Q: The target is a VOC domain-containing protein from Chloroflexota.

Target sequence: MGNNWKLHHIAVIVRDIDKAVAYYQSLGIATAGREVEFPEAKPKIRAKFVNMGPVPIEFIQPIKGESSIYKDFLDSKGEGVQHVAFAVDNLGEEEAKLTDKGVSVIVKGKAPAAFGSISAHFDTRQVGDFAIQLIQE

Starting minibinder sequence: MLTEEERDEKARKVIKAWLNSKDPEERKVAEDFYRRAKEKGLDPEKVGVDMYFRPDGPPYPGVVLNSKN

The two are predicted to dock like this:
Amino acid sequence: MGNNWKLHHIAVIVRDIDKAVAYYQSLGIATAGREVEFPEAKPKIRAKFVNMGPVPIEFIQPIKGESSIYKDFLDSKGEGVQHVAFAVDNLGEEEAKLTDKGVSVIVKGKAPAAFGSISAHFDTRQVGDFAIQLIQE
Amino acid sequence: MLTEEERDEKARKVIKAWLNSKDPEERKVAEDFYRRAKEKGLDPEKVGVDMYFRPDGPPYPGVVLNSKN
């Protein structure tokens, strides 16, 4: 039996997020998703969602001078798909399955003191240069 | 799989609980979220929320500017 992962989004690293969104909207194949503002204090990225049919695309623009896995991708690979994300019922269980098969964790968010969302990025980059993100909603 | 509205409601409940968290970073993040939403004229208890995951602190909530409320 396969897994019960549900597609959440595809993340695409871009140099100019406004131009990227405008390009796909001008082709008539993308509708505006959420516009999200993070605090003025030192965000590491800008992000915008668009919907291409049933697929949410997250465009990510790394902020100049800020270190991040997204900046590392842009510097080494240029623009492109950096990860594919899936919603899962239990992140710990899925992480164990992946690590048992030799997949390393790239980054994992801390569990909050109160109940909240958590996610992790898994190092599947040896095939196709993209990571897998799992999100427990 | 949660709907967008269900995810937003879950996230808002977490942020509200963080206002009284024993973790001062969670309190600060929640207070910042309430302030930022109010500065944009949005209701922090009805606005959409996207969480930005980071390795050095709690998930950071972003205010969805095009919320329907």

A: All structures and binding changes discussed here are computed predictions, not experimental observations.

Q: What does the binder mutation L65Y do?

A: It is predicted to bind worse, so the starting design remains the parent. The binder's loop residue Leu65 lies against target Glu35 and Glu37 and shares a backbone hydrogen bond with Glu35. Tyrosine may be too bulky there, but the variant cannot be placed reliably enough to tell.

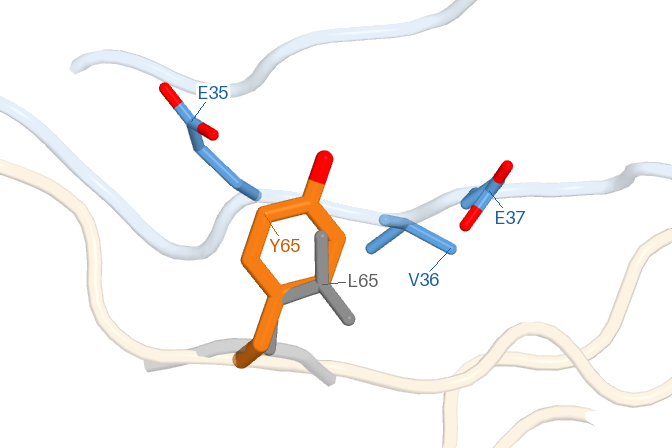
L65Y beside target Glu35, Val36 and Glu37, with the old side chain gray, the new one orange and target residues blue. Each close-up shows one of several predicted models, with close polar atoms joined by dashes; the text goes by what most predictions agree on, which may be fewer bonds.

Q: What about E4H with V63F?

A: That is a large predicted loss, and both are dropped. Glu4, in the binder's first helix, forms a salt bridge with target Arg34, which a mostly neutral histidine is unlikely to replace. Binder Val63, in the second strand, only grazes target Glu35 through Glu37. The new contacts are uncertain, and either mutation could be responsible.

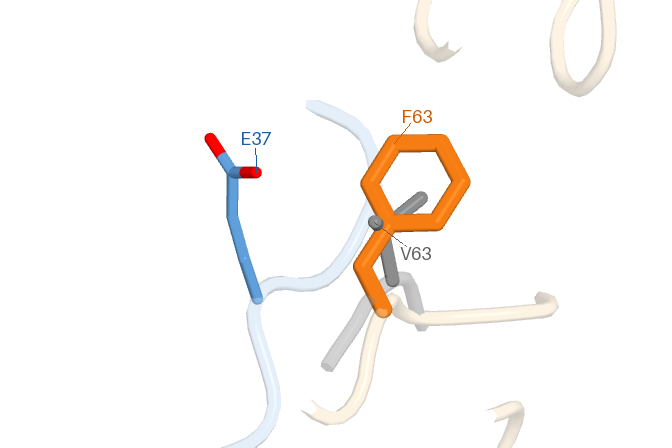
V63F beside target Glu37.

Q: How does D56R fare?

A: It is inferior by the score, and the parent stays. Binder Asp56 sits in a loop without lasting target contact, and the variant has no dependable binding position. The contacts do not explain the cost of reversing this charge.

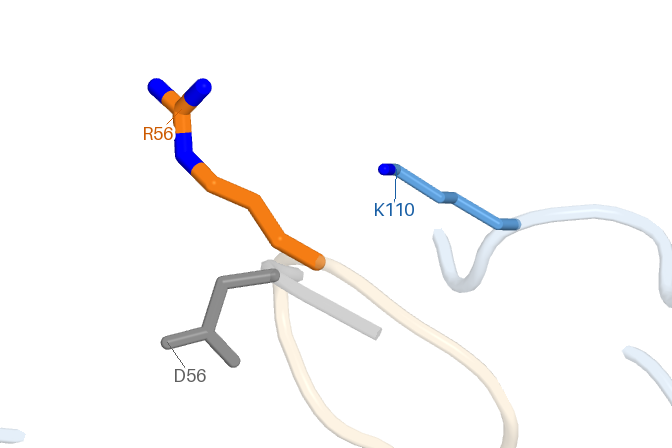
D56R laid onto the parent's pose, near target Lys110.

Q: And K40Y together with G48Y?

A: The pair is computed to be unfavorable and is discarded. Binder Lys40, in the second helix, has no persistent partner on the target, while Gly48 in a binder loop just brushes target Arg34. That loop may need glycine's flexibility, though no reliable complex emerges to support the idea.

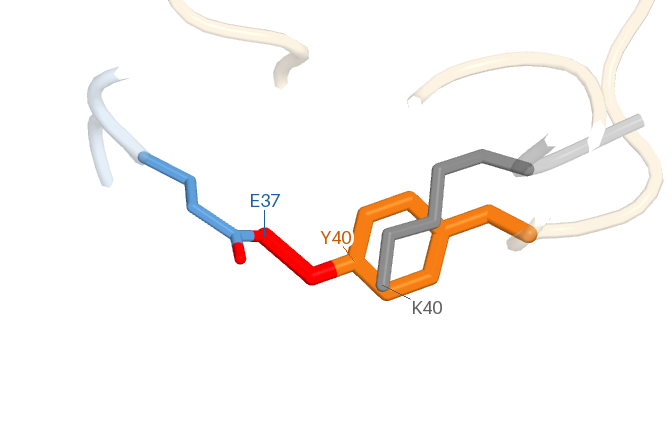
K40Y beside target Glu37.

Q: The next step combines D8E, Y60P and V64M. What happens?

A: It is predicted to bind far worse, so none is kept. In the parent, Asp8 pairs with target Arg34, Tyr60 rests on target Phe38 and Pro39, and Val64 meets target Arg34 and Val36. Proline removes an aromatic ring and could distort the binder's second strand, but the variant's placement is uncertain and the three effects cannot be separated.

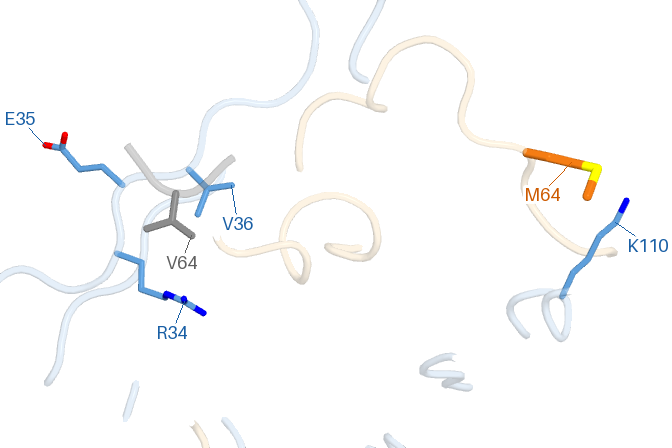
V64M laid onto the parent's pose, with target Arg34, Glu35, Val36 and Lys110.

Q: What does R54Q do?

A: It brings a large predicted gain and becomes the parent. The binder's loop residue Arg54 only skims target Gly109 and Lys110, whereas Gln54 hydrogen-bonds to the backbone of target Lys42. A neutral amide plausibly suits these lysine-bearing surroundings better than another positive charge. Elsewhere, binder Glu25 gains a salt bridge to target Lys110, and binder Phe53 and Pro55 reach target Ile135 and Pro43, respectively, while binder Leu2 lets go of target Glu137.

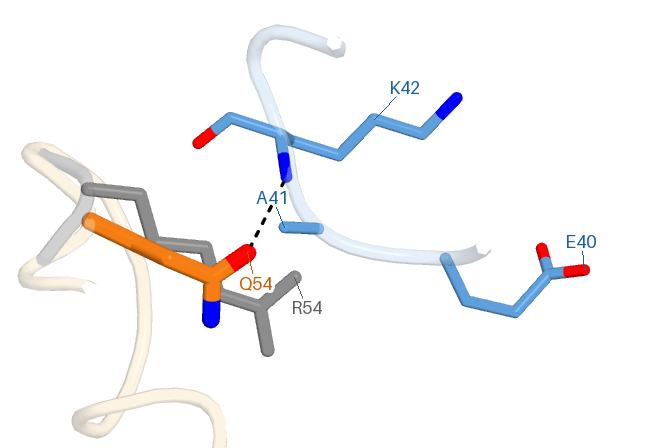
R54Q with target Glu40, Ala41 and Lys42.

Q: On that parent, how do G62L and K68P fare?

A: They give a predicted loss and are left behind. In the binder's second strand, Leu62 covers target Val36, Glu37, Pro39 and Pro43, where glycine makes little contact. Binder position 68 stays free either way. However, binder Val14, Glu25 and Glu26 lose their respective contacts with target Gly116, Lys110 and Pro112, which may outweigh the added packing.

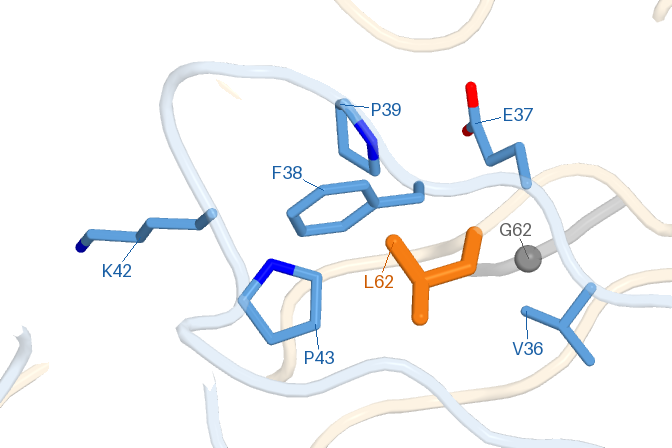
G62L with target Val36, Glu37, Pro39 and Pro43.

Q: What about L65V?

A: It is inferior by the score, so leucine stays. Binder Val65 preserves the backbone hydrogen bond to target Glu35 and the packing against Glu35 and Glu37, so local contacts do not explain the result. Distant ones change in both directions: binder Leu2 regains target Glu137, while binder Glu25 loses target Lys110.

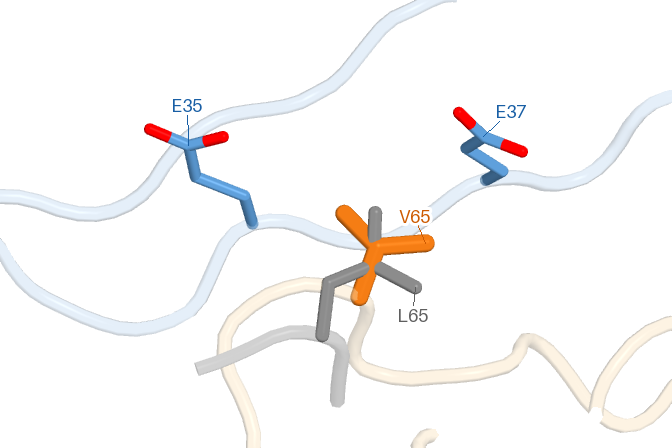
L65V with target Glu35 and Glu37.

Q: And W18F with D50E?

A: This design is predicted to bind better, and both mutations join the parent. In the binder's first strand, Glu50 keeps aspartate's salt bridge to target Arg34 and also packs against Arg34, Val36 and Phe49. Its extra methylene may let it reach nonpolar surface while still pairing its charge. In the first helix, binder Phe18 rests on target Pro112 as tryptophan does, and binder Ala17 gains target Phe115. Neither mutation can take sole credit.

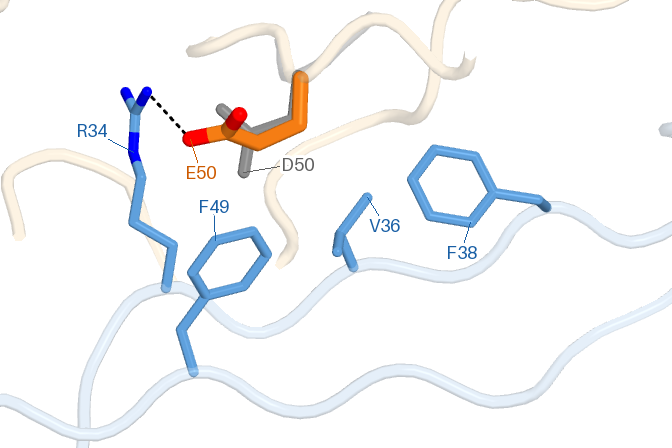
D50E with target Arg34, Val36, Phe38 and Phe49.

Q: What comes of R7H, Q54D and G62F?

A: They are computed to be strongly unfavorable, and the parent stands. Binder Arg7 forms a salt bridge with target Glu137, which histidine would probably weaken. Aspartate cannot donate the hydrogen bond that binder Gln54 gives to the backbone of target Lys42, and phenylalanine adds considerable bulk at binder position 62. These are only possible causes, since the variant's position is unresolved.

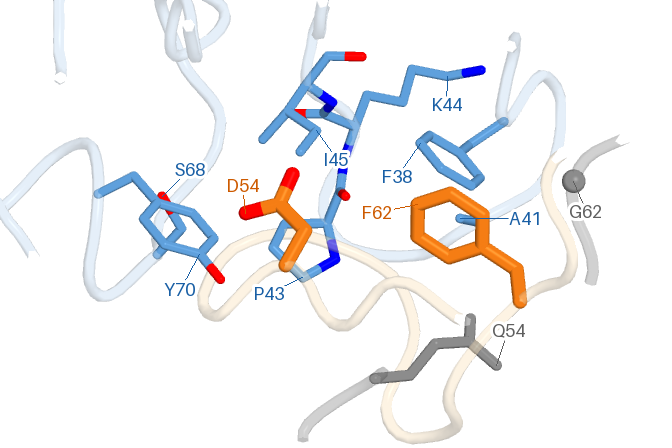
G62F and Q54D laid onto the parent's pose, with target Phe38, Ala41, Pro43, Ile45 and Tyr70.

Q: How about L2Y, F18V and Y60N?

A: The result is a large predicted loss, so all are dropped. Binder Tyr60 lies along target Phe38 through Ala41 and hydrogen-bonds to the Glu40 backbone; the smaller Asn60 keeps only the packing against Glu40 and Ala41. Binder Tyr2 still touches target Glu137 but lacks leucine's backbone hydrogen bond, and binder Val18 trades target Pro112 for Ala114 and Phe115. Losing ring surface at two sites may contribute.

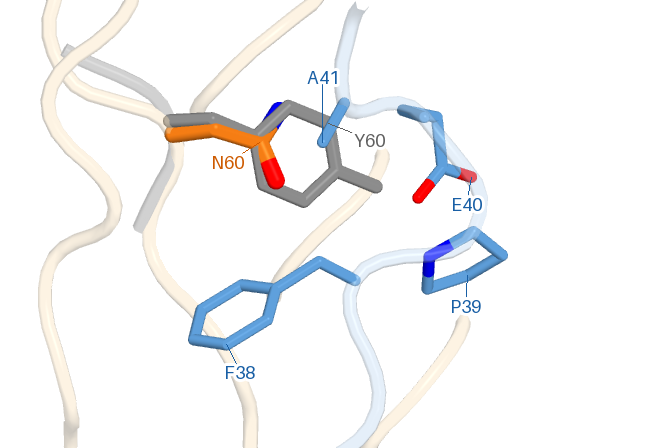
Y60N with target Phe38, Pro39, Glu40 and Ala41.

Q: What do R7L, R36L and Y52E do together?

A: They are far inferior by the score and are not kept. Binder Tyr52, in the first strand, sits against target Phe38, Ala41 and Ile45 and hydrogen-bonds to the Pro43 backbone. Glu52 retains Phe38 and bonds to target Tyr70, but brings a negative charge near target Glu58, probably a repulsive pairing. Binder Leu7 replaces the salt bridge to target Glu137 with simple packing, while binder Leu36 extends its contact from target Pro39 to Glu37 and Phe38.

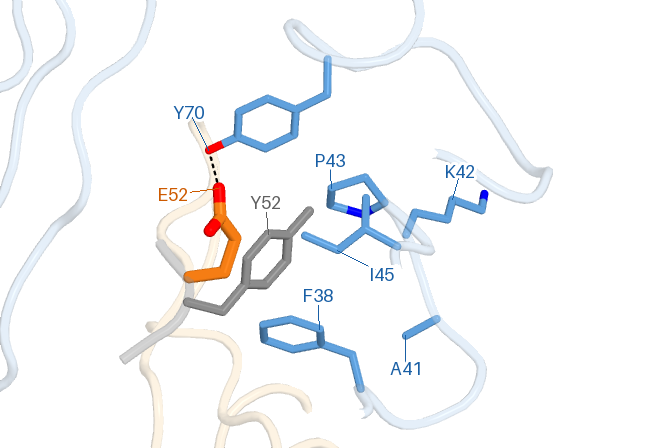
Y52E with target Phe38, Ala41, Pro43, Ile45 and Tyr70.

Q: And M1L, F53L and V63G?

A: That variant is predicted to bind much worse and is set aside. Binder Met1 touches target Lys6, binder Phe53 lies on target Ile118 and Ser119, and binder Val63 makes only glancing contact. Glycine might loosen the second strand, or leucine might fit less well than the ring, but there is no trustworthy complex to decide from.

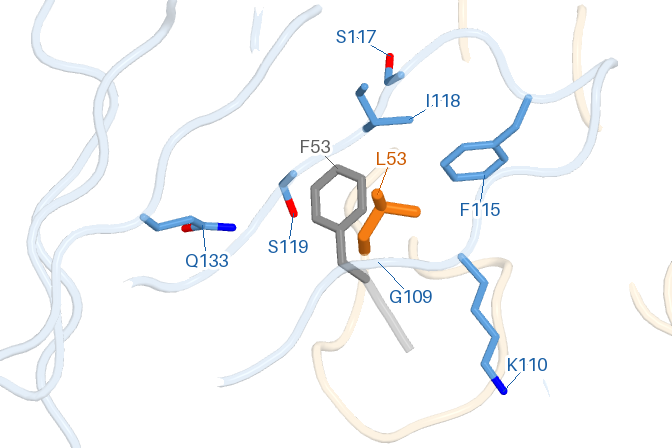
F53L with target Gly109, Ser117, Ile118 and Ser119.

Q: What does K68P do alone?

A: Predicted binding is about the same, and the parent keeps lysine. Neither residue at this position in the binder's tail holds on to the target. This hints that the earlier loss with G62L does not come from proline alone, although the parents differ.

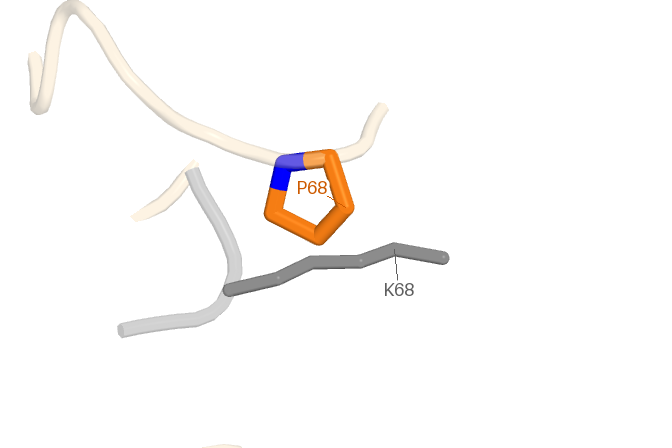
K68P with the parent laid onto the new pose and no target residue close enough to draw.

Q: How does L65V fare on the current parent?

A: It is again computed to be unfavorable, and leucine remains. Binder Val65 keeps its backbone bond and packing with target Glu35, but this time loses Glu37. With tyrosine also a predicted loss, the site seems to prefer leucine's length and shape.

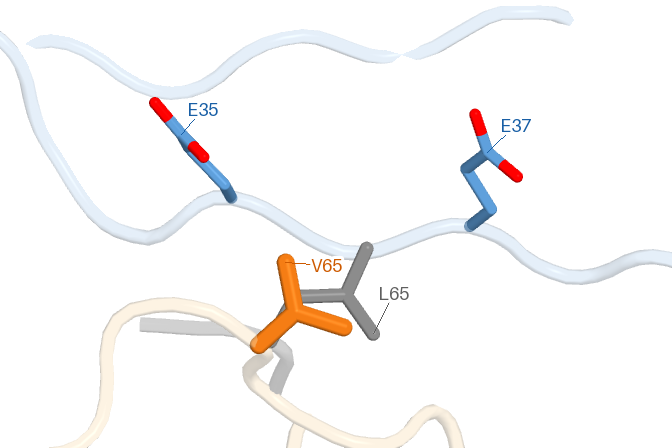
L65V beside target Glu35 and Glu37.

Q: What about F18W with Y52R?

A: The pair is roughly level by the score, so the parent is unchanged. Binder Arg52 keeps target Phe38 and exchanges tyrosine's other contacts for a salt bridge with target Glu58. Binder Trp18 leaves target Pro112 and hydrogen-bonds to the Phe115 backbone, while binder Phe53 slides from target Ile118 and Ser119 to Val107 through Gly109. Gains and losses may cancel. Positive charge seems better tolerated near Glu58 than negative, though neither is tried alone.

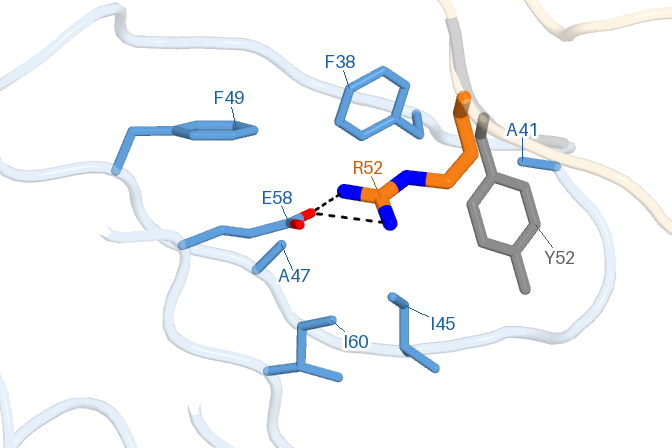
Y52R with target Phe38, Ala41, Ile45 and Glu58.

Q: And F53Y?

A: It is computed to be about neutral and is not adopted. Either ring in this binder loop lies on target Ile118 and Ser119, and the added hydroxyl finds no evident partner.

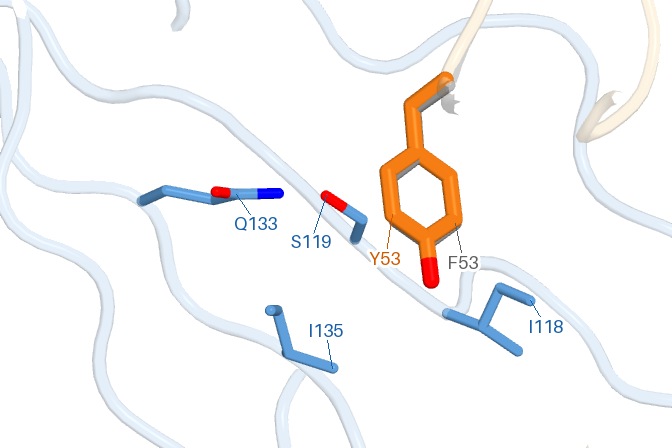
F53Y with target Ile118, Ser119, Gln133 and Ile135.

Q: What happens with F53P, P59A and G62L?

A: The combination is superior by the score and becomes the parent. The binder shifts on the target, with Pro53 meeting target Val107 instead of Ile118 and Ser119. Binder Ala59 gives up proline's contacts with target Pro112 and Ile118, touches Gly109 and forms a backbone hydrogen bond with Lys110. Unlike proline, alanine has a backbone NH, which may permit that pairing.

Binder Leu62 covers target Val36, Glu37, Pro39 and Pro43, far more than glycine reaches. The same contacts accompany a predicted loss in an earlier step, so their value seems to depend on context. Elsewhere, binder Arg35 gains a salt bridge to target Glu40, and binder Glu25 loses its bridge to target Lys110.

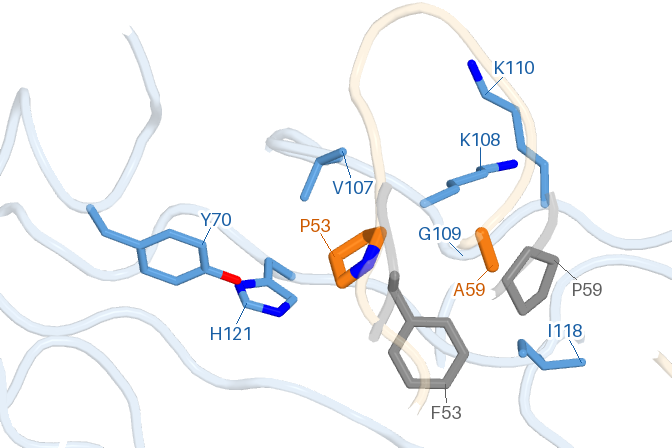
F53P and P59A with target Val107, Gly109, Lys110 and Ile118.

Q: Which design is best overall?

A: This latest parent, which carries W18F, D50E, F53P, R54Q, P59A and G62L. It is predicted to bind far better than the start, and its interface is modelled with confidence.

Final sequence: MLTEEERDEKARKVIKAFLNSKDPEERKVAEDFYRRAKEKGLDPEKVGVEMYPQPDGPAYPLVVLNSKN

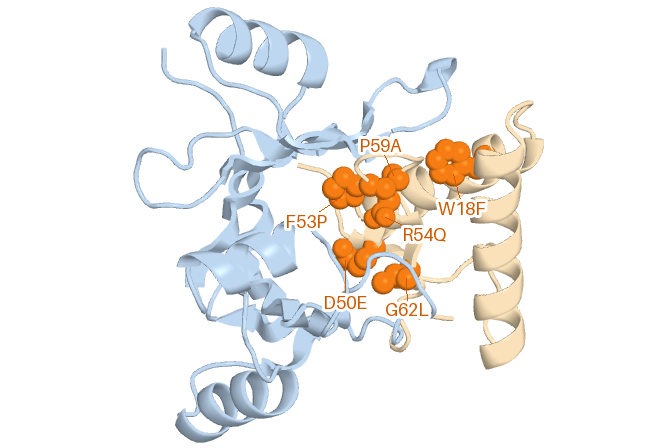
The final complex, with the target pale blue, the binder pale orange and side chains that differ from the start as orange spheres.

Q: What does this target want from a binder?

A: The predictions favor acidic side chains at binder positions 4, 8 and 50 around target Arg34, and basic ones at 35, 36 and 40 facing target Glu37 and Glu40. Nonpolar binder residues Val14, Ala17 and Phe18 cover the target's Pro112 and Phe115 patch. Backbone pairing joins binder Ala59, Val63 and Leu65 to target Lys110, Glu37 and Glu35, respectively.

The clearest preferences, from single mutations, are glutamine over arginine at binder position 54, leucine over valine or tyrosine at 65, and aspartate over arginine at 56. Binder Phe18 and Glu50 are favored as a pair, and Pro53, Ala59 and Leu62 as a group.

More tentatively, since these mutations come in combinations, the predictions argue against placing negative charge near target Glu58, removing an acidic partner of target Arg34, giving up the ring of binder Tyr60, or putting proline at 60 or glycine at 63 in the binder's second strand.